The target is large ribosomal subunit protein bL25 from Spirochaetota: MEQLTLKAEKRTAGENQTPRKLLKSNRIPGVLYNRKENFCIVIDRNNFEPVFKQAGTSHIFNLLLDNEPKKAFVKDYYIHPVSRQINHLDLYLVNENEPVTISIAVKTVNTPAGVKMGGVLEHFAWQIKVRCLPADIPETVEIDIGHLNIGEDIFVRDIKLKENVTIIDNPDKIIVGVVGATKEDEPKPAEVQAAETAGQPAAETAQKDDAKETKKEDKKEVKKETKKEKK

Starting minibinder: GNLNLEFPIEPDYYVYIEGGKLYAETDDREIELEYTEEFLERFNKYYESVEEPDPEKMRELARKALEELLEENQ

Co-folded model of the target and the binder:
């Protein structure tokens, strides 16, 4: 199996190896660090791009620091707003015997039942933070959302991972959910009151309601008291 | 200890630690910051209080150090 390898050189921050000089020579300044060690480094931009395309922030790669082999991953990066290029890297130096905290992508599978009934799937978070040994880092996390109905969410606490992987995000953080169509988009009688309760009903729903907004008050919108809330 | 770290701070600063001192690089010059000992004490306190230092938190500390310097030199 081909492993990703990135060459880096230690540098002394300052007059001769300042970030601006490095960037002008097509090299990216950065730091390589963990709790015990830290170094300012420099990496050739052309060599970095293929590694980052494959690894992103979620995979460990081999790092040759002045030809000494290390393991690292991209912990963070800085994109300059004008040039839109990565202008600084924070690489985390991995020790195979110590846990690391890394963000991994969450992938949903199946179509929610609520979407089949007219709801809209909303993604509130695309990654979760986990803590585990480097060897136990999952490539992605898949969540089956086929059972979700309108008004239901998946929280971080609902995600199951192997015993060796600990989720360290807020367990009450919402990952995905199915919401009803907005009432402004669909003044349909199928409002229920449902549920949300928002209370209420009535307008619930919103029925019936070939009335417009204009209206209420002249115009209209009535419904809104139907609410429901919440909650 | 002997920290060697670097923080990009908007709009165009790099704040870095070298040789036990704190510096800021702007366009074409490097400025030694006078609050080096206070910043390093606060930064080391954070660094020692966590098992895994967070880059956003470290940059926040560096940004605050730069802002404090700019305000006190008014």
């Amino acid at each position: 199996m081909e492993q990703l390898t990135l060459k880096a050189e230690k540098r002394t921050a300052g007059e001769n190896q300042t970030p601006r000089k490095l960037l002008k020579s097509n090299r990216i300044p950065g730091v390589l660090y963990n709790r015990k060690e830290n170094f300012c480094i420099v990496i050739d931009r052309n060599n970095f791009e293929p590694v980052f395309k494959q690894a992103g922030t979620s995979h460990i790669f081999n790092l040759l620091l002045d030809n000494e082999p290390k393991k690292a991953f991209v912990k963070d990066y800085y994109i300059h707003p004008v040039s839109r290029q990565i202008n600084h890297l924070d690489l985390y130096l991995v020790n195979e015997n110590e846990p690391v905290t890394i963000s991994i992508a969450v992938k949903t599978v199946n179509t929610p039942a609520g979407v089949k009934m007219g709801g809209v799937l909303e993604h509130f978070a695309w990654q979760i933070k986990v803590r585990c040994l480097p060897a136990d880092i999952p490539e992605t996390v898949e969540i089956d959302i086929g059972h979700l109905n309108i008004g239901e969410d998946i929280f971080v606490r609902d995600i199951k991972l192997k015993e060796n992987v600990t989720i360290i995000d807020n367990p009450d953080k919402i990952i995905v959910g199915v919401v009803g169509a907005t009432k402004e988009d669909e003044p349909k009688p199928a409002e229920v009151q449902a549920a949300e309760t928002a209370g209420q009903p009535a307008a619930e729903t919103a029925q019936k309601d070939d009335a417009k907004e204009t209206k209420k008050e002249d115009k209209k919108e009535v419904k809104k008291e139907t609410k429901k809330e919440k909650k | 200890g002997n920290l060697n770290l670097e923080f990009p701070i908007e709009p165009d600063y790099y704040v870095y630690i070298e040789g036990g001192k704190l510096y800021a690089e702007t366009d074409d010059r490097e400025i030694e910051l006078e609050y080096t000992e206070e910043f390093l004490e606060r930064f080391n306190k954070y660094y020692e209080s966590v098992e895994e230092p967070d880059p956003e938190k470290m940059r926040e500390l560096a940004r605050k150090a730069l802002e404090e310097l700019l305000e006190e030199n008014q």

All structures and binding outcomes described here are computed predictions, not measurements.

The first mutant is Leu5Ile/Thr26Asn/Tyr47Leu. In the starting binder, Leu5 on strand 1 rests against target Val31 and Asn38, Thr26 on strand 3 grazes target Arg20, and Tyr47 on helix 1 meets target Arg35 and hydrogen-bonds to the Asn34 backbone. The mutant comes out far behind in the prediction. It has no reliable placement on the target, and no single substitution can be blamed.

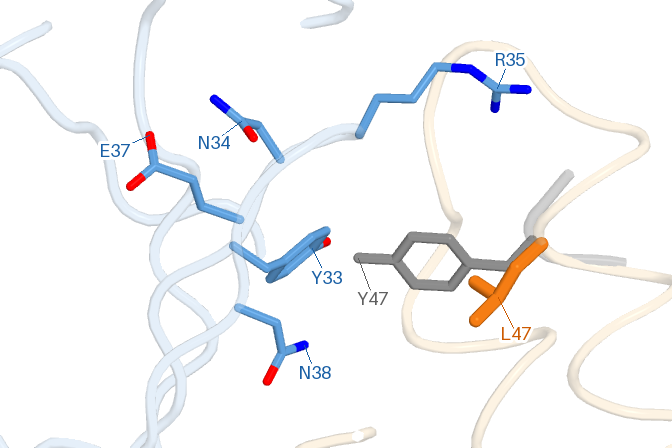
Tyr47Leu near target Asn34 and Arg35, with the old side chain in gray, the new one in orange and target residues in blue. These views use one predicted model apiece and draw its polar contacts as dashes; the discussion ignores those that don't recur across predictions.

Tyr16Lys/Glu48Lys/Glu52Asp alters three separate contacts. Tyr16 on strand 2 lies against target Ala13 and Gly14, the Glu48 backbone on helix 1 hydrogen-bonds to target Arg35, and loop residue Glu52 forms salt bridges with target Lys75 and Arg131 and hydrogen bonds with Thr101. Predicted affinity is about the same, and the starting design remains the running best. Lys16 makes no lasting contact, but Lys48 retains the backbone bond and Asp52 retains the polar partners, which probably explains the tolerance.

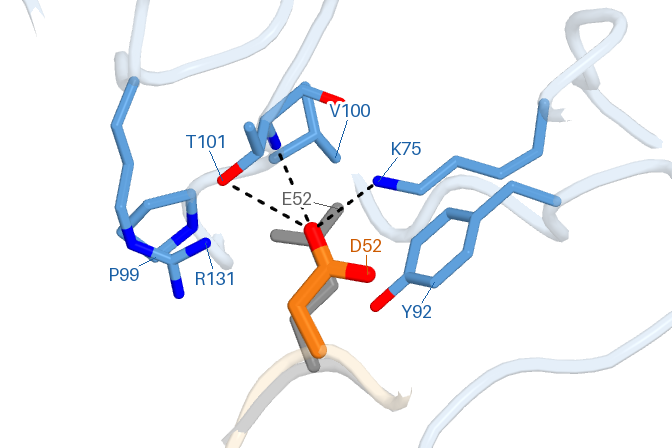
Glu52Asp among target Lys75, Tyr92, Thr101 and Arg131.

Val50Trp changes a loop residue whose backbone hydrogen-bonds to target Arg35. The substitution is computed to be highly unfavorable. No dependable binding mode emerges; the bulky indole may distort the loop that also carries binder Glu51 and Glu52.

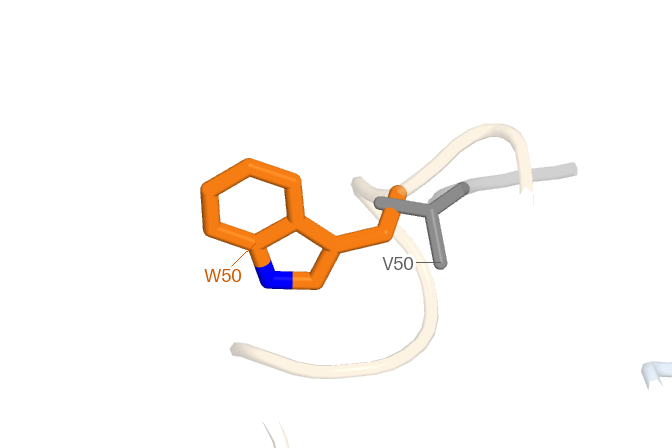
Val50Trp, with the mutant laid onto the earlier design's pose.

In Pro8Val/Val50Gln, the same loop position changes along with Pro8, which sits on strand 1 against target Tyr78 and His88. This mutant ranks about level with the running best and is not kept. Val8 touches the same two rings, and Gln50 preserves the backbone bond, so position 50 apparently does not require valine.

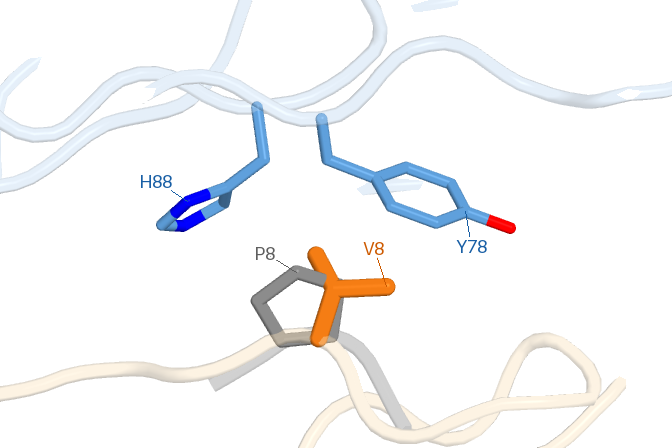
Pro8Val beside target Tyr78 and His88.

Glu52Ala/Asp54Glu/Pro55Ala spans the entry to helix 2. Glu52 pairs with target Lys75 and Arg131, Asp54 brushes target Tyr33, and Pro55 nestles against target Lys75, Asp76 and Asp90. The mutant is expected to be a much weaker binder. Its position on the target is uncertain. Removing the carboxylate at 52 is a plausible cause, though losing the rigid proline or lengthening residue 54 could contribute.

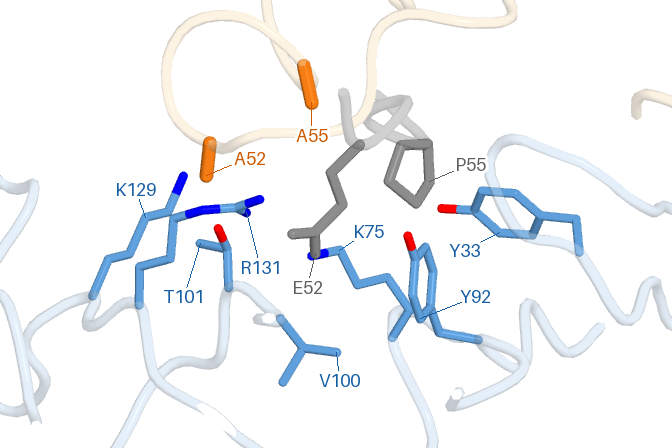
Glu52Ala/Pro55Ala laid onto the earlier design's pose, near target Tyr33, Lys75 and Arg131.

Next comes Glu6Arg/Tyr16Trp/Val50Thr. Glu6 on strand 1 forms a salt bridge with target Arg11, touches Pro19 and hydrogen-bonds to His88; binder Tyr16 and Val50 meet target Ala13 and Arg35, respectively. Predicted affinity is far lower, and no convincing complex forms. An arginine facing target Arg11 may be repelled, but its effect cannot be separated from the other two substitutions.

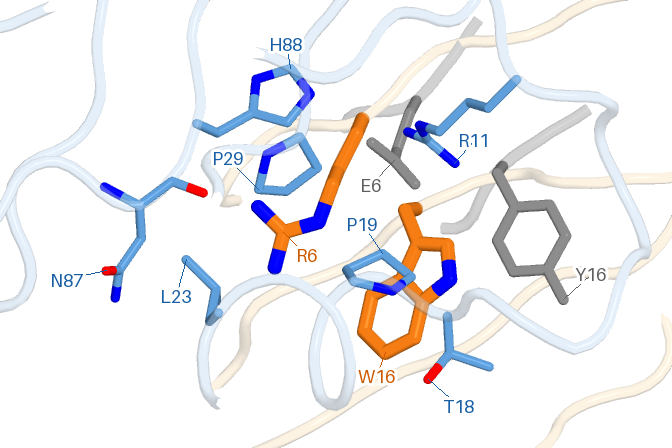
Glu6Arg/Tyr16Trp near target Arg11, Pro19 and His88.

Pro8Arg replaces only the strand 1 proline that contacts target Tyr78 and His88. It comes out ahead in the prediction and becomes the running best. Arg8 keeps both contacts and adds a hydrogen bond to target Tyr78, which neither a proline nor a valine side chain can offer and which likely helps. Elsewhere, binder Glu25 gains a salt bridge with target Arg20, and binder Tyr47 a hydrogen bond to target Asn38.

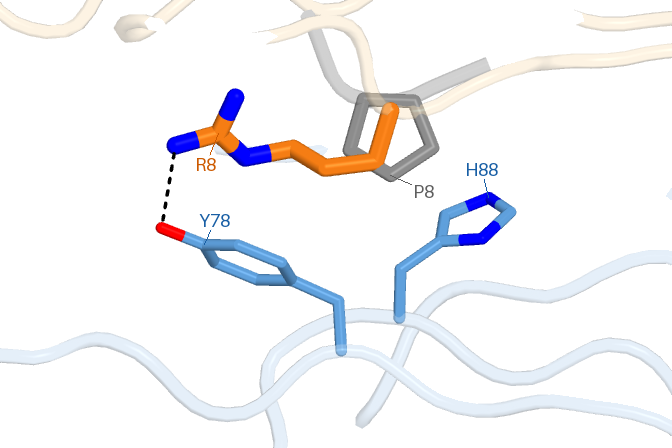
Pro8Arg beside target Tyr78 and His88.

With Arg8 in place, Tyr47Leu is tried alone. The tyrosine now leans on target Arg35 and hydrogen-bonds to Asn38 and the backbones of Asn34 and Glu37. The substitution is computed to be roughly neutral and is not carried forward. Leu47 holds no consistent contact, suggesting that the tyrosine's bonds add little and that their loss alone does not account for the first mutant's result.

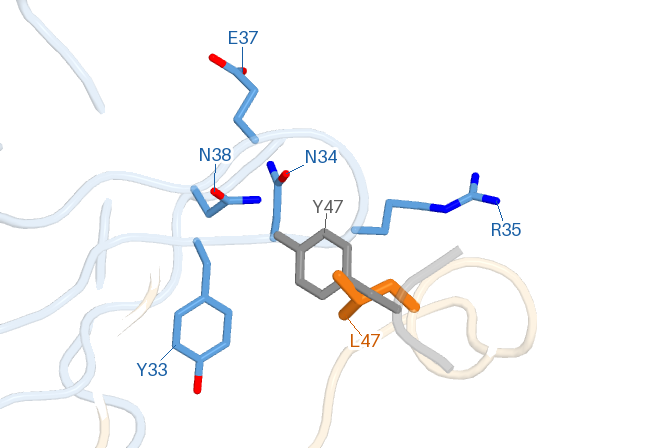
Tyr47Leu near target Asn34, Arg35, Glu37 and Asn38.

Glu10Met affects a loop residue that only skims target Tyr78. It ranks far worse than the running best. Met10 sits just as loosely there. Elsewhere the binder loses contacts with target Arg20, Glu37 and Asn38 and gains a salt bridge with Asp90, shifts that do not clearly explain so large a drop.

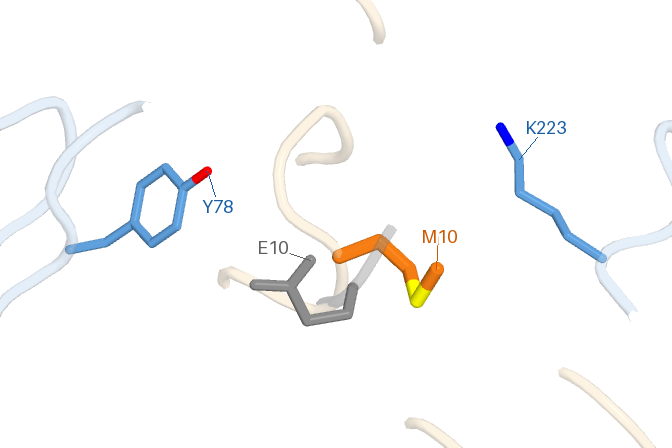
Glu10Met with target Tyr78 and Lys223.

Glu6Leu/Thr36Ser/Leu61Ile replaces the acid paired with target Arg11, plus a loop residue and a helix 2 residue that have no regular target contact. The combination falls far behind in the prediction. Leu6 trades the salt bridge for packing against target Arg11 and Pro29, and its backbone hydrogen-bonds to His88. Binder Tyr16 shifts from target Ala13 and Gly14 to Arg11 and Pro19. The cost could lie in this rearrangement or within the binder's own fold.

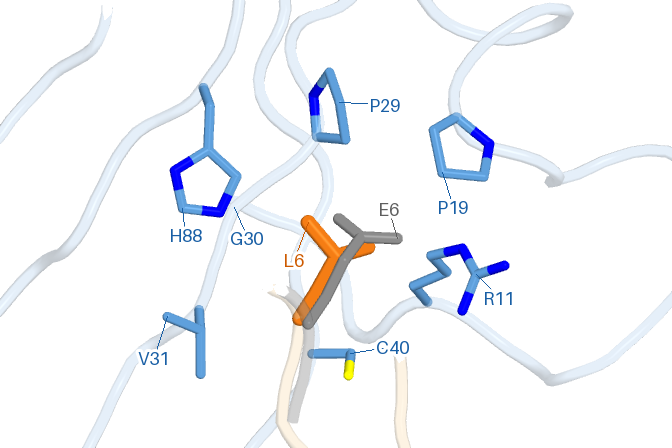
Glu6Leu among target Arg11, Pro29 and His88.

In Asp28Ser/Tyr47Asp/Arg59Ser, the residues replaced are a loop aspartate at the fringe of target Arg20, the tyrosine beside target Arg35, and a helix 2 arginine paired with target Asp76. A much weaker binder is expected. The mutant cannot be placed with confidence; losing the Arg59 salt bridge and putting an acid near target Glu37 are both possible causes.

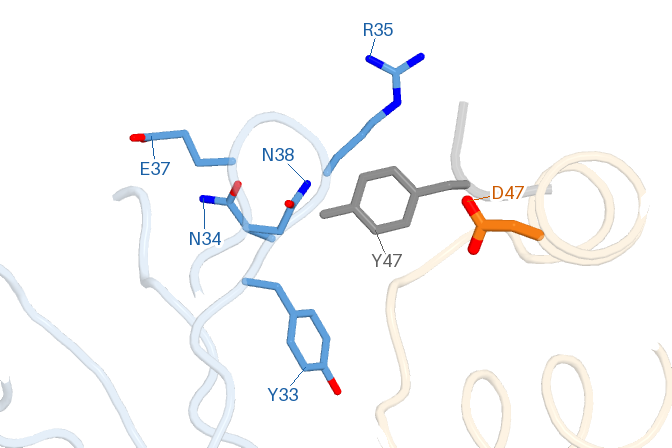
Tyr47Asp laid onto the earlier design's pose, near target Arg35, Glu37 and Asn38.

Leu5Lys/Tyr47His/Glu51Lys changes that tyrosine again, along with Leu5, now against target Val31, Tyr33 and Asn38, and loop residue Glu51, which pairs with target Arg131. Predicted affinity is lower. His47 hydrogen-bonds with target Arg35, but both lysines make only glancing contact. The lost hydrophobic packing and salt bridge may each play a part.

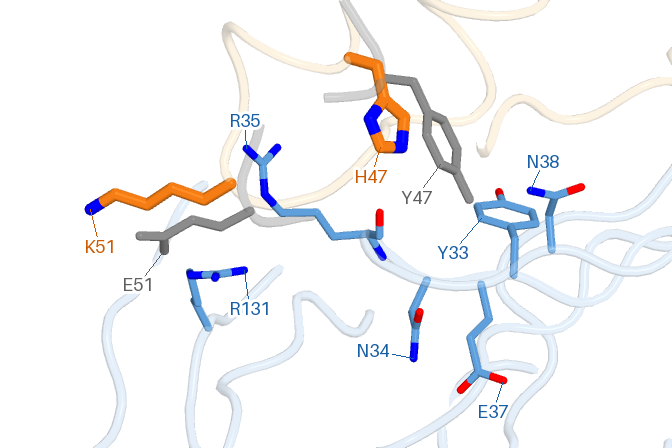
Tyr47His/Glu51Lys near target Arg35 and Arg131.

Glu6Leu/Tyr47Leu removes both the acid facing target Arg11 and the tyrosine bonded to target Asn34, Glu37 and Asn38. The pair ranks better and joins Arg8 in the running best. Leu6 again lies against target Arg11 and Pro29, while binder Phe7 gains contact with target Val31 and Tyr33, and binder Tyr14 with target Leu23. Since Tyr47Leu alone is neutral, nonpolar packing around Leu6 probably supplies the gain. The earlier Glu6Leu mutant may have suffered from Thr36Ser or Leu61Ile, or Leu6 may help only alongside Leu47.

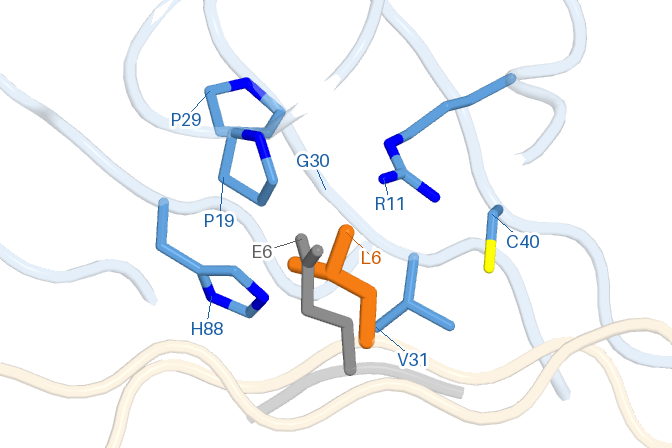
Glu6Leu with target Arg11, Pro29, Val31 and His88.

Glu34Pro/Leu40Lys/Ala62Met alters a loop, helix 1 and helix 2, respectively, at positions with no persistent target contact. The set is computed to be favorable and becomes the running best. The new side chains also stay off the target, though binder Leu6 now reaches target Cys40, binder Glu18 meets target Arg11, and binder Glu30 meets target Thr18. An indirect effect through the fold is plausible, but no one substitution can be credited.

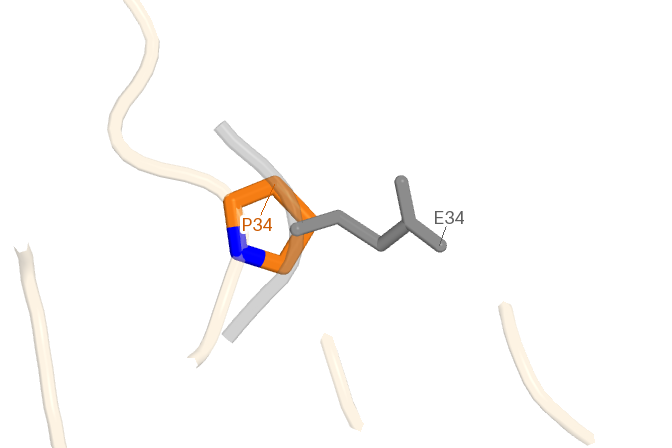
Close-up of the binder's Glu34Pro substitution.

Phe7Tyr/Glu18Ser/Glu25Tyr runs across strands 1 to 3. Phe7 rests on target Val31 and Tyr33, Glu18 pairs with target Arg11, and Glu25 hydrogen-bonds to target Thr18 and the Arg20 backbone. The mutant ranks far worse. Tyr7 makes only marginal contact, Ser18 bonds to the backbone of target Ala13 instead, and Tyr25 keeps its packing without the hydrogen bonds. Binder Arg8 also loses its bond to target Tyr78. Any of these losses could contribute.

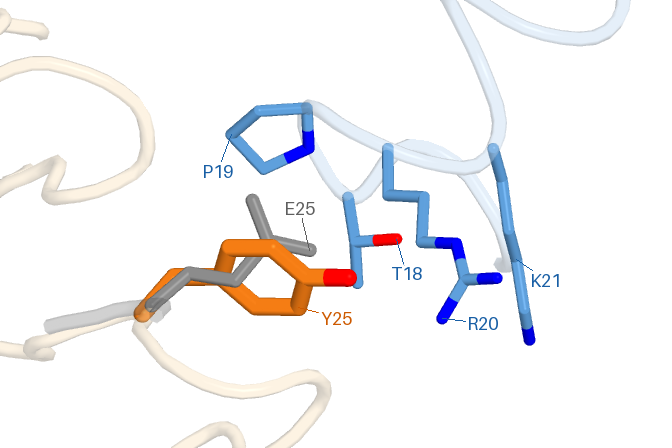
Glu25Tyr beside target Thr18, Pro19 and Arg20.

The best design overall carries Glu6Leu/Pro8Arg/Glu34Pro/Leu40Lys/Tyr47Leu/Ala62Met, ranks far better than the start, and has a confidently predicted interface: GNLNLLFRIEPDYYVYIEGGKLYAETDDREIELPYTEEFKERFNKYLESVEEPDPEKMRELMRKALEELLEENQ

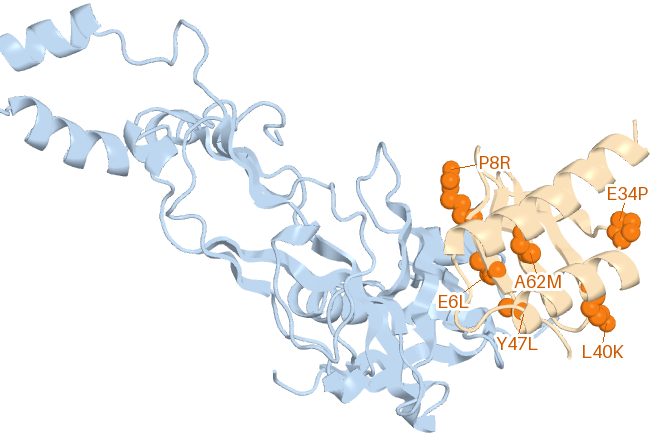
The final complex, with the target in pale blue, the binder in pale orange and side chains that differ from the start as orange spheres.

Against this target, the predictions favor a nonpolar stretch on binder strand 1: Leu5 by target Asn38, Leu6 against target Arg11, Pro29 and Cys40, and Phe7 on target Val31 and Tyr33. Position 8 does best with arginine, which both packs against and hydrogen-bonds to target Tyr78. Nearby, binder Tyr14 covers target Pro19, Leu23 and His88.

The favored design surrounds this patch with complementary charges. Binder Asp12, Glu18, Asp28 and Glu51 pair with target Arg20, Arg11, Lys24 and Arg131, respectively. An acid at 52, either glutamate or aspartate, bridges target Lys75 and Arg131, while binder Arg59 meets target Asp76 and Asp90. None of these pairings is tested alone. Positions 48 and 50 hold target Arg35 through their backbones and accept some variation, and position 47 does not need tyrosine.

The predictions argue most directly against tryptophan at 50 and methionine at 10. Less certainly, because the evidence comes from combined substitutions, they disfavor positive charge at 5, 6 or 51, an acid at 47, and removing the charged side chains at 18, 25, 52 or 59.